The target is the molybdopterin synthase catalytic subunit from Planctomycetales.

Target sequence: MIQLTHDPIDFSALTESVRSPACGAVVLFLGTVREMTNGAQTLRLAYDAYPAMAEAKIAELEAMARERWPLQEVRIVHRLGTLELGEVSVAIAVSSPHRADAFDAGRWLIDRFKAVVPIWKQEHWADGTTEWVHPGIADPPAESRESGSPLPRERGQG

Starting minibinder sequence: NEIKEKYNKLSDSQKKKIISILKKEFGSEGEELSENGENEEKIYELIDEYLKYIEFMGKEAFTSEEDAEEFEKILQ

Predicted starting complex, target first:
């Protein structure tokens, strides 16, 4: 189950949903909003996405992970909109017969998620300023190398 | 509206190809193209996301790089 939602993530229900008598391992990753980023105080974060492409890429990542590891269930949920300190922005739950596969797949999934899924965040700093950031750009296209700026916010033309 | 104008100038065969590529790449969102009474607005939305993803991640990040190359060429 792959989901973009504006609602708070029920990660306890998510974790239970991947359990199976066939699985000896469940791994849960939670991304949470931290109060300090690079020495500056964060008030809140806002997340936005290209939603159809984000869902398509997340589904592709699940399919790739299932080809590499013996996974029973994979659940990935990312929250969009404005989040307060300590709230969960992303949850990835993975079940597998054995813990090595569950950990390896879980780590791979979050790393790939941050690299290829078109979701980015807007930092709302304590001083009232804001900044858009894409957390996973390691090797941006040539036109964006110098800027490091967030992707365009023109989705939906407004 | 630049996307709308470009799409509407396409031949019927080019439009079928664009829709085929969108259905392949977007899964359930792509399947809605044939069942939604407002298919044209969804088509424009998915074209925009597809082109933006080419710009952001490059054609090699798609399920089919060849489809991404053709998609971009058709909508130049």

However plausible, the structures and binding effects described here are computed predictions, not measurements.

## Step 1

Does binding rise after the binder mutations Ala61→Leu and Thr63→Ser?

Prediction: No, it stays about flat. The starting design has no reliable placement on the target. In the variant, loop residue Leu61 grazes target Lys57 and Ala115, and Ser63 just reaches target Glu60, perhaps too lightly to matter. The starting design remains the template, the best design so far, on which each step is built.

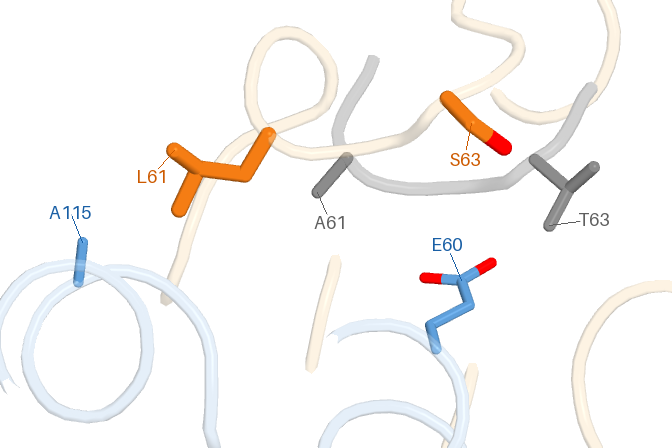
Ala61→Leu and Thr63→Ser, with old side chains in gray, new ones in orange, and target Glu60 and Ala115 in blue. These views use one predicted model apiece and draw its polar contacts as dashes; the text follows the consensus of the predictions, so the two can differ.

## Step 2

Would Ala61→Thr count as an affinity-maturing mutation?

Prediction: No, affinity stays about level. Threonine rests against target Val116, a reasonable partner for its methyl group, but the contact brings no clear advantage. The template is unchanged.

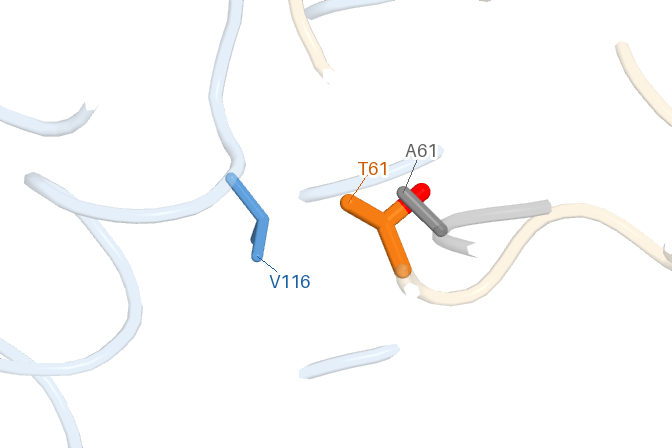
Ala61→Thr beside target Val116, with the old binder laid onto the new pose.

## Step 3

Is there any binding benefit from Met57→Glu?

Prediction: None, it is a liability and is dropped. A nonpolar loop residue becomes charged, and so more costly to bury. Neither design docks convincingly, however, so contacts cannot confirm that explanation.

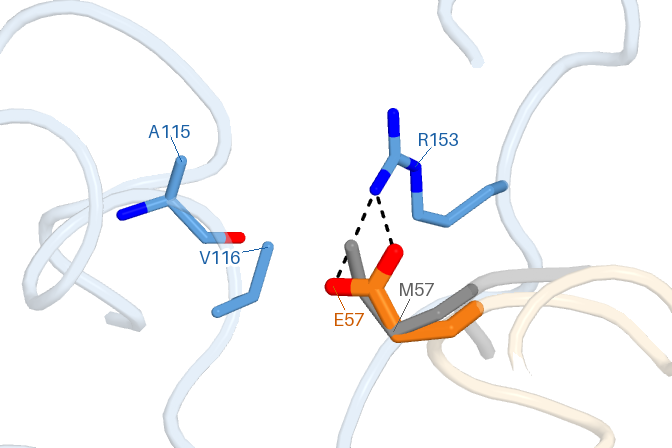
Met57→Glu with target Ala115, Val116 and Arg153.

## Step 4

Put plainly, do Tyr53→Phe and Phe56→Val help or harm binding?

Prediction: They harm it, and the template stays. The binder's third helix gives up a hydroxyl at position 53 and an aromatic ring at 56. With both complexes uncertain, the decline cannot be traced to particular contacts.

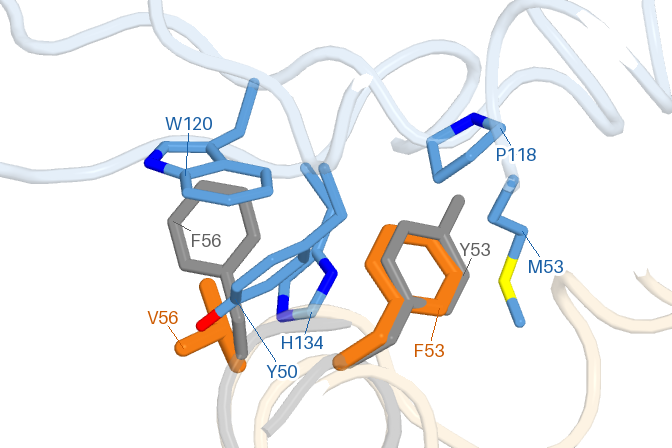
Tyr53→Phe and Phe56→Val near target Tyr50, Met53, Pro118 and Trp120, with the old binder laid onto the new pose.

## Step 5

Does Tyr53→Phe alone enhance affinity over the template?

Prediction: No, affinity is diminished. There is still no dependable complex to inspect, but removing only the hydroxyl is enough to set the design back. Tyrosine stays.

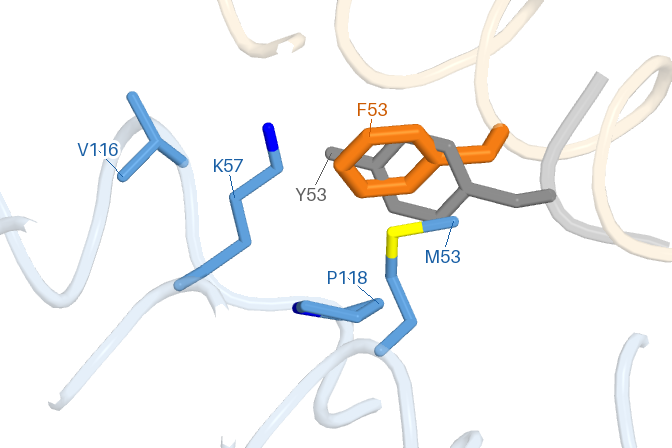
Tyr53→Phe with target Met53, Lys57, Val116 and Pro118.

## Step 6

Does binding rise after Glu29→Gln and Thr63→Arg?

Prediction: Yes, it rises sharply, and the binder now takes a well-defined position. Both mutations lie in loops. Gln29 sits against target Ala52 and hydrogen-bonds to target Glu55, while Arg63 forms a salt bridge with target Glu60.

Removing a negative charge and adding a positive one plausibly suits this acidic stretch of target helix, though neither mutation can be credited alone. Both enter the template.

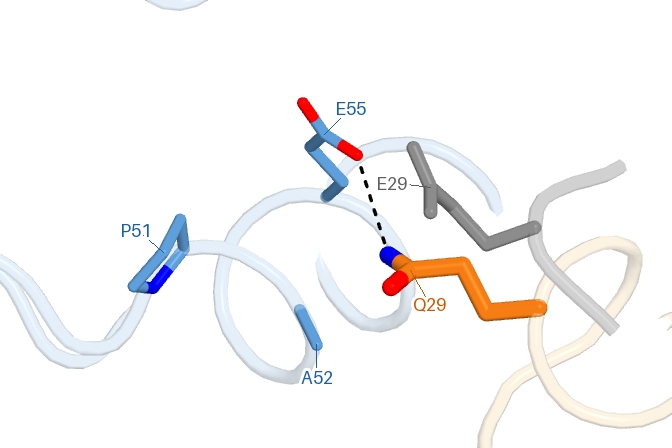
Glu29→Gln with target Pro51, Ala52 and Glu55.

## Step 7

Would Tyr53→Phe mature affinity on this new template?

Prediction: No, it erodes affinity. Either ring lies against target Met53, Lys57 and Pro118, but only tyrosine can hydrogen-bond to the backbone of target Val116. Losing that bond probably explains the decline, which a new contact between binder Phe56 and target Tyr50 does not offset. The template keeps Tyr53.

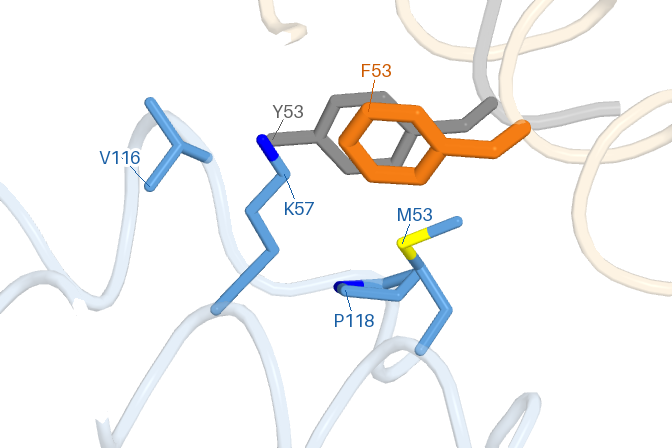
Tyr53→Phe among target Met53, Lys57, Val116 and Pro118.

## Step 8

Is any binding gained from Tyr53→Gln with Arg63→Ser?

Prediction: None, the pair is a severe liability and is discarded. The binder no longer has a clear placement. Glutamine lacks the ring that lay against target Met53, Lys57 and Pro118, and serine cannot form the salt bridge to target Glu60. Either loss may contribute.

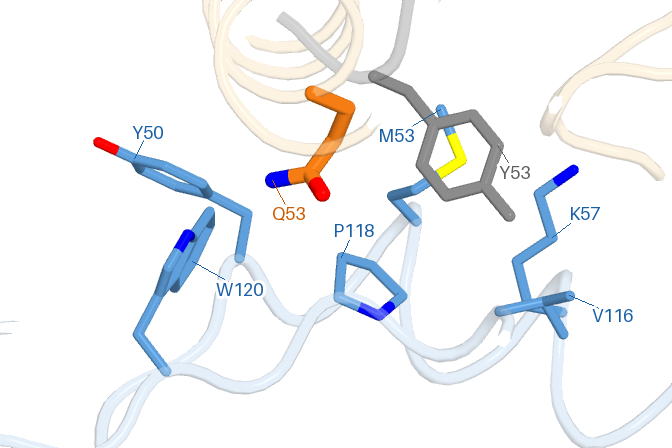
Tyr53→Gln with target Tyr50, Met53, Lys57, Val116, Pro118 and Trp120.

## Step 9

Do Phe56→Pro and Arg63→Leu help or harm binding?

Prediction: They harm it greatly, leaving the docking uncertain. Proline removes the aromatic ring that met target Trp120 and, lacking a backbone NH, may distort the binder's third helix. Leucine removes the charge that paired with target Glu60. Their effects cannot be separated, and neither is kept.

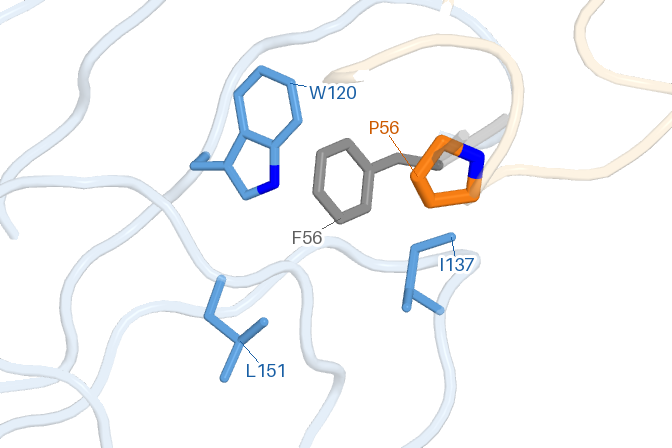
Phe56→Pro with target Trp120, Ile137 and Leu151.

## Step 10

Does the Phe62→Trp variant show enhanced affinity over the template?

Prediction: Yes, it is enhanced, and Trp62 is carried forward. The loop residue's own contacts do not explain this: phenylalanine lay against target Met53, whereas tryptophan only skims target Lys57.

The gain may come from shifts elsewhere. Binder Gln29 gains a hydrogen bond to the backbone of target Ala52, and binder Met57 and Ala61 settle against target Trp120 and Val116, respectively. Binder Glu25 loses its contact with target Met53 and its salt bridge to target Lys57, but also escapes the like charge of target Glu60.

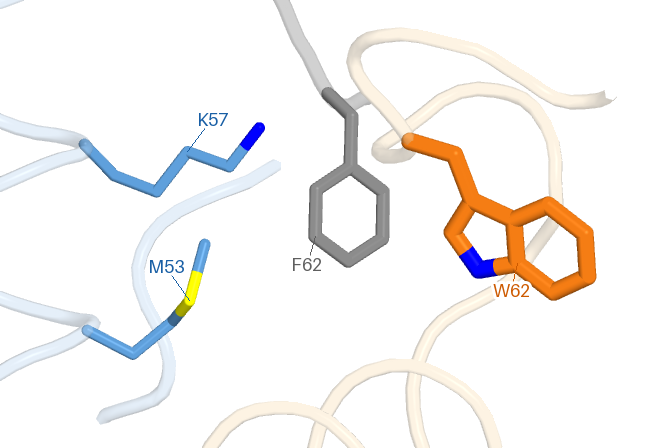
Phe62→Trp beside target Met53 and Lys57.

## Step 11

Does binding rise after Tyr53→His?

Prediction: No, it falls steeply, and no trustworthy complex remains. The smaller, more polar ring probably cannot both fill the space among target Met53, Lys57 and Pro118 and reach the backbone of target Val116. Tyrosine is retained.

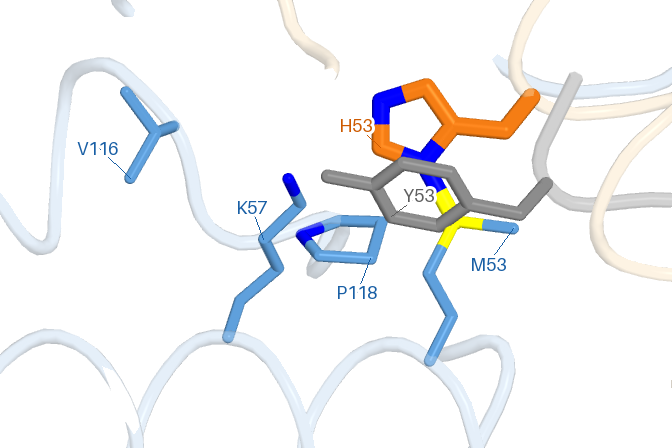
Tyr53→His with target Met53, Lys57, Val116 and Pro118.

## Step 12

Would Glu49→Arg be considered affinity-maturing?

Prediction: No, it erodes affinity badly, and the binder loses its defined position. From the third helix, Glu49 touches target Tyr50 and Ala52 and hydrogen-bonds to the backbone of target Ala52 and Met53. These last residues lie near the start of a helix, where exposed NH groups welcome a carboxylate. Arginine, a positively charged donor, presumably cannot take over. Glu49 stays.

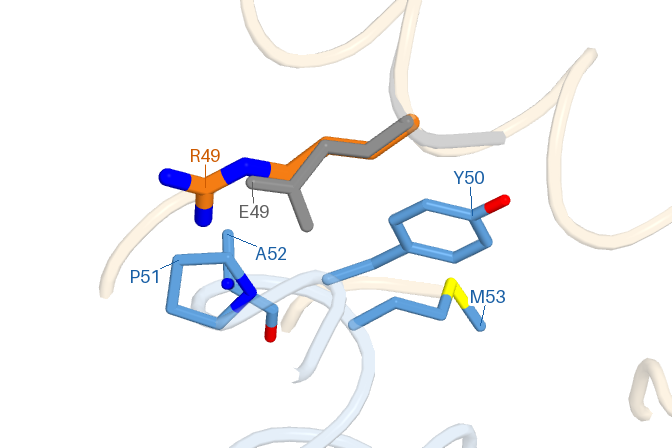
Glu49→Arg near target Tyr50, Pro51, Ala52 and Met53, with the variant laid onto the earlier design's pose.

## Step 13

Is there any binding benefit from Asp48→Phe?

Prediction: Yes, a benefit is expected. Aspartate at this third-helix position makes no lasting contact, whereas phenylalanine lies against target Tyr50 and Pro152. Aromatic and proline rings are good partners for a phenyl group, so added nonpolar packing is the likely reason. Phe48 joins the template.

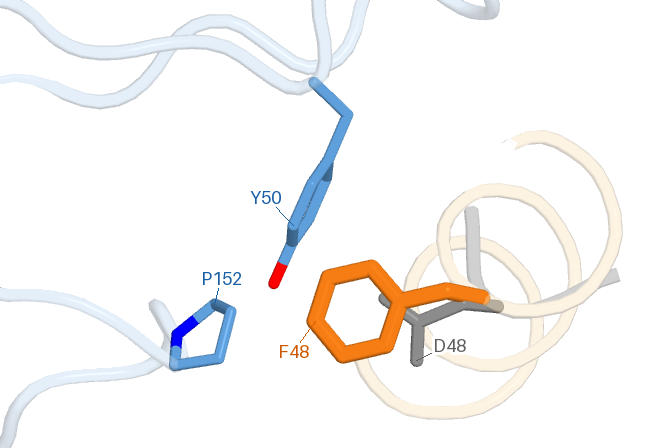
Asp48→Phe with target Tyr50 and Pro152.

## Step 14

In plain terms, do Phe26→Val and Glu45→Val help or harm binding?

Prediction: They harm it severely, and the complex becomes ill-defined. Phe26, in the second helix, covers target Ala52 and Met53, while Glu45, in the third, only brushes that alanine. Valine may be too short to replace the ring and is a poor helix former at either site. Neither mutation can be blamed alone, and both are dropped.

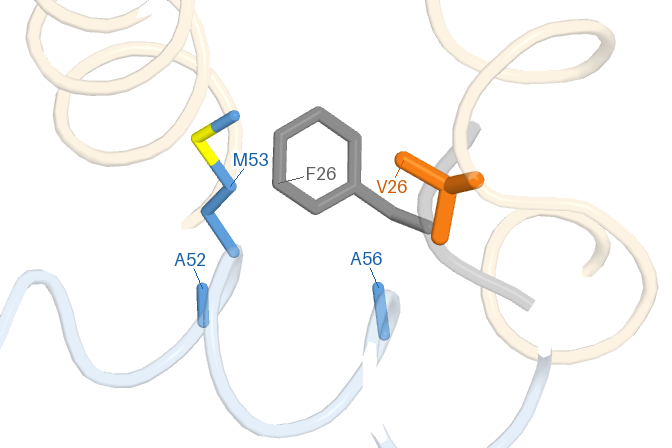
Phe26→Val with target Ala52, Met53 and Ala56.

## Step 15

Does the Glu49→Leu variant have higher affinity than the template?

Prediction: No, affinity is greatly diminished, and the docking is unresolved. Leucine offers nonpolar bulk, but its side chain cannot accept hydrogen bonds from the backbone of target Ala52 and Met53. Together with the arginine result, this suggests that those bonds matter. The template keeps glutamate.

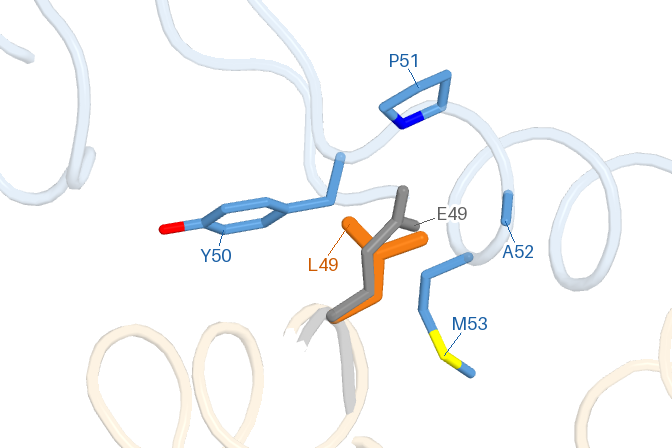
Glu49→Leu near target Tyr50, Pro51, Ala52 and Met53, with the variant laid onto the earlier design's pose.

## Step 16

Does binding rise after Phe26→Tyr and Ala61→Val?

Prediction: Yes, it rises, and both enter the template. Their partners are unchanged: target Ala52 and Met53 for position 26, and target Val116 for position 61. Binder Phe48 meanwhile loses touch with target Pro152. The larger side chains may fit more snugly, but the contacts reveal neither a clear cause nor which mutation matters.

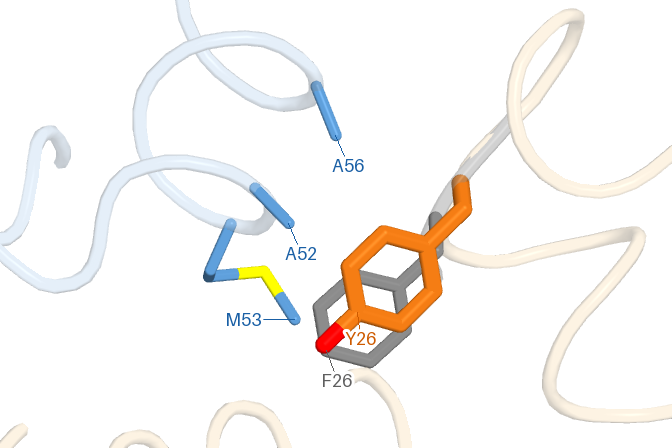
Phe26→Tyr with target Ala52, Met53 and Ala56.

## Step 17

Would Tyr44→Asp with Phe48→Ser mature affinity?

Prediction: No, the pair erodes it heavily, and the binder cannot be placed reliably. Serine removes the ring that rested on target Tyr50 and Glu154. Tyr44 has no consistent target contact, but aspartate there could destabilize the binder's third helix. Either may be responsible, and the template stands.

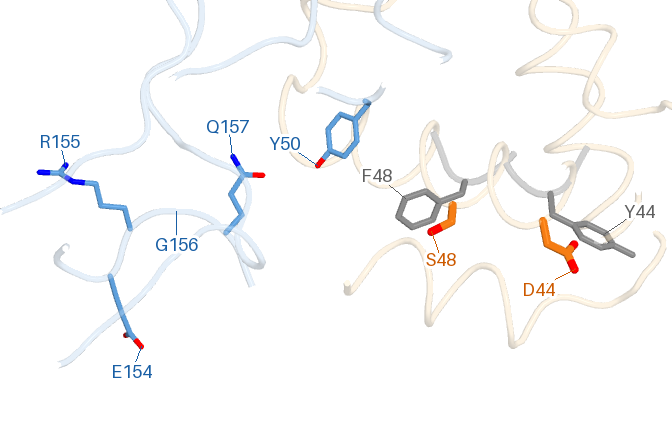
Phe48→Ser and Tyr44→Asp with target Tyr50, Glu154, Arg155, Gly156 and Gln157.

## Step 18

Is there any binding benefit from Asn1→Glu with Met57→Phe?

Prediction: None, they are a major liability and are not kept. Position 1 loses its faint contact with target Gln157. Phe57 keeps methionine's target partners, Val116, Trp120 and His134, and adds Pro118 and Ile137. Binder Phe56 reaches target Tyr50 and binder Arg63 pairs with target Glu60, but binder Val61 leaves target Val116.

The rigid ring might displace the loop, although the contacts do not readily explain so large a drop, and the mutations are not tested separately.

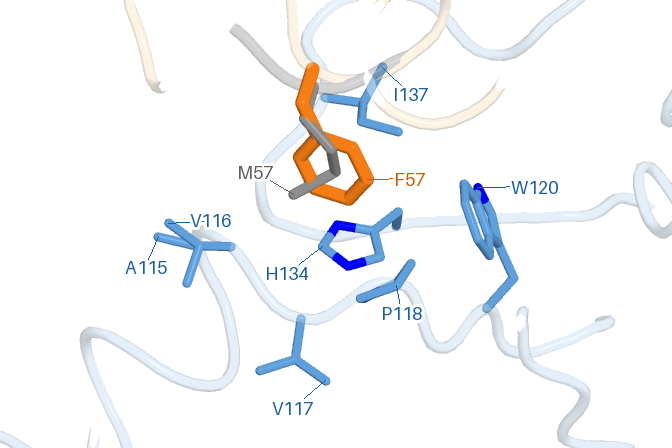
Met57→Phe among target Val116, Pro118, Trp120, His134 and Ile137, with the old binder laid onto the new pose.

## The resulting design

The best design is the template from step 16, which carries Phe26→Tyr, Glu29→Gln, Asp48→Phe, Ala61→Val, Phe62→Trp and Thr63→Arg. It is predicted to bind far better than the starting design, through a confidently modelled interface.

Final sequence: NEIKEKYNKLSDSQKKKIISILKKEYGSQGEELSENGENEEKIYELIFEYLKYIEFMGKEVWRSEEDAEEFEKILQ

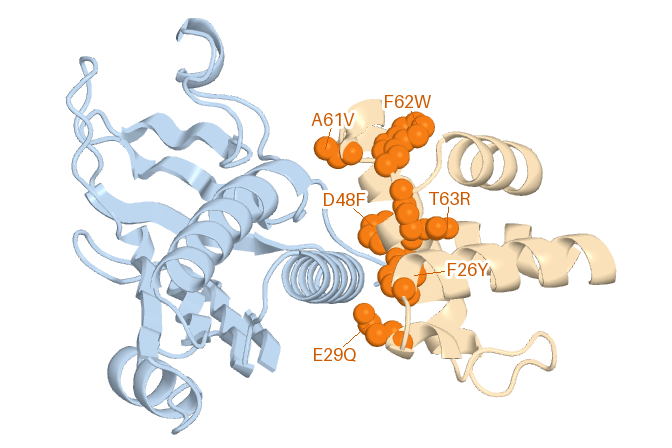
The whole final complex, with the target pale blue, the binder pale orange and side chains that differ from the start as orange spheres.

## What this target wants

The predictions favor a binder whose third helix combines packing with hydrogen bonds to the target's backbone. Binder position 49 prefers glutamate, which bonds to target Ala52 and Met53. Position 53 prefers tyrosine, with its ring against target Met53, Lys57 and Pro118 and its hydroxyl reaching Val116.

Around these, they favor an aromatic ring at binder position 48 against target Tyr50. Evidence from paired mutations also supports rings at 26, against target Ala52 and Met53, and at 56, against target Trp120. With the same caveat, flexible Met57 and compact Val61 suit the patch around target Val116, and neutral Gln29 suits the area around target Ala52. Binder Trp62 and Arg63 arrive with predicted gains but are not among the main final contacts.

The predictions argue against replacing binder Glu49 or Tyr53, even with phenylalanine for the latter, against trading interface rings for small residues or proline, and against assuming that a bulkier side chain with more contacts makes a better design.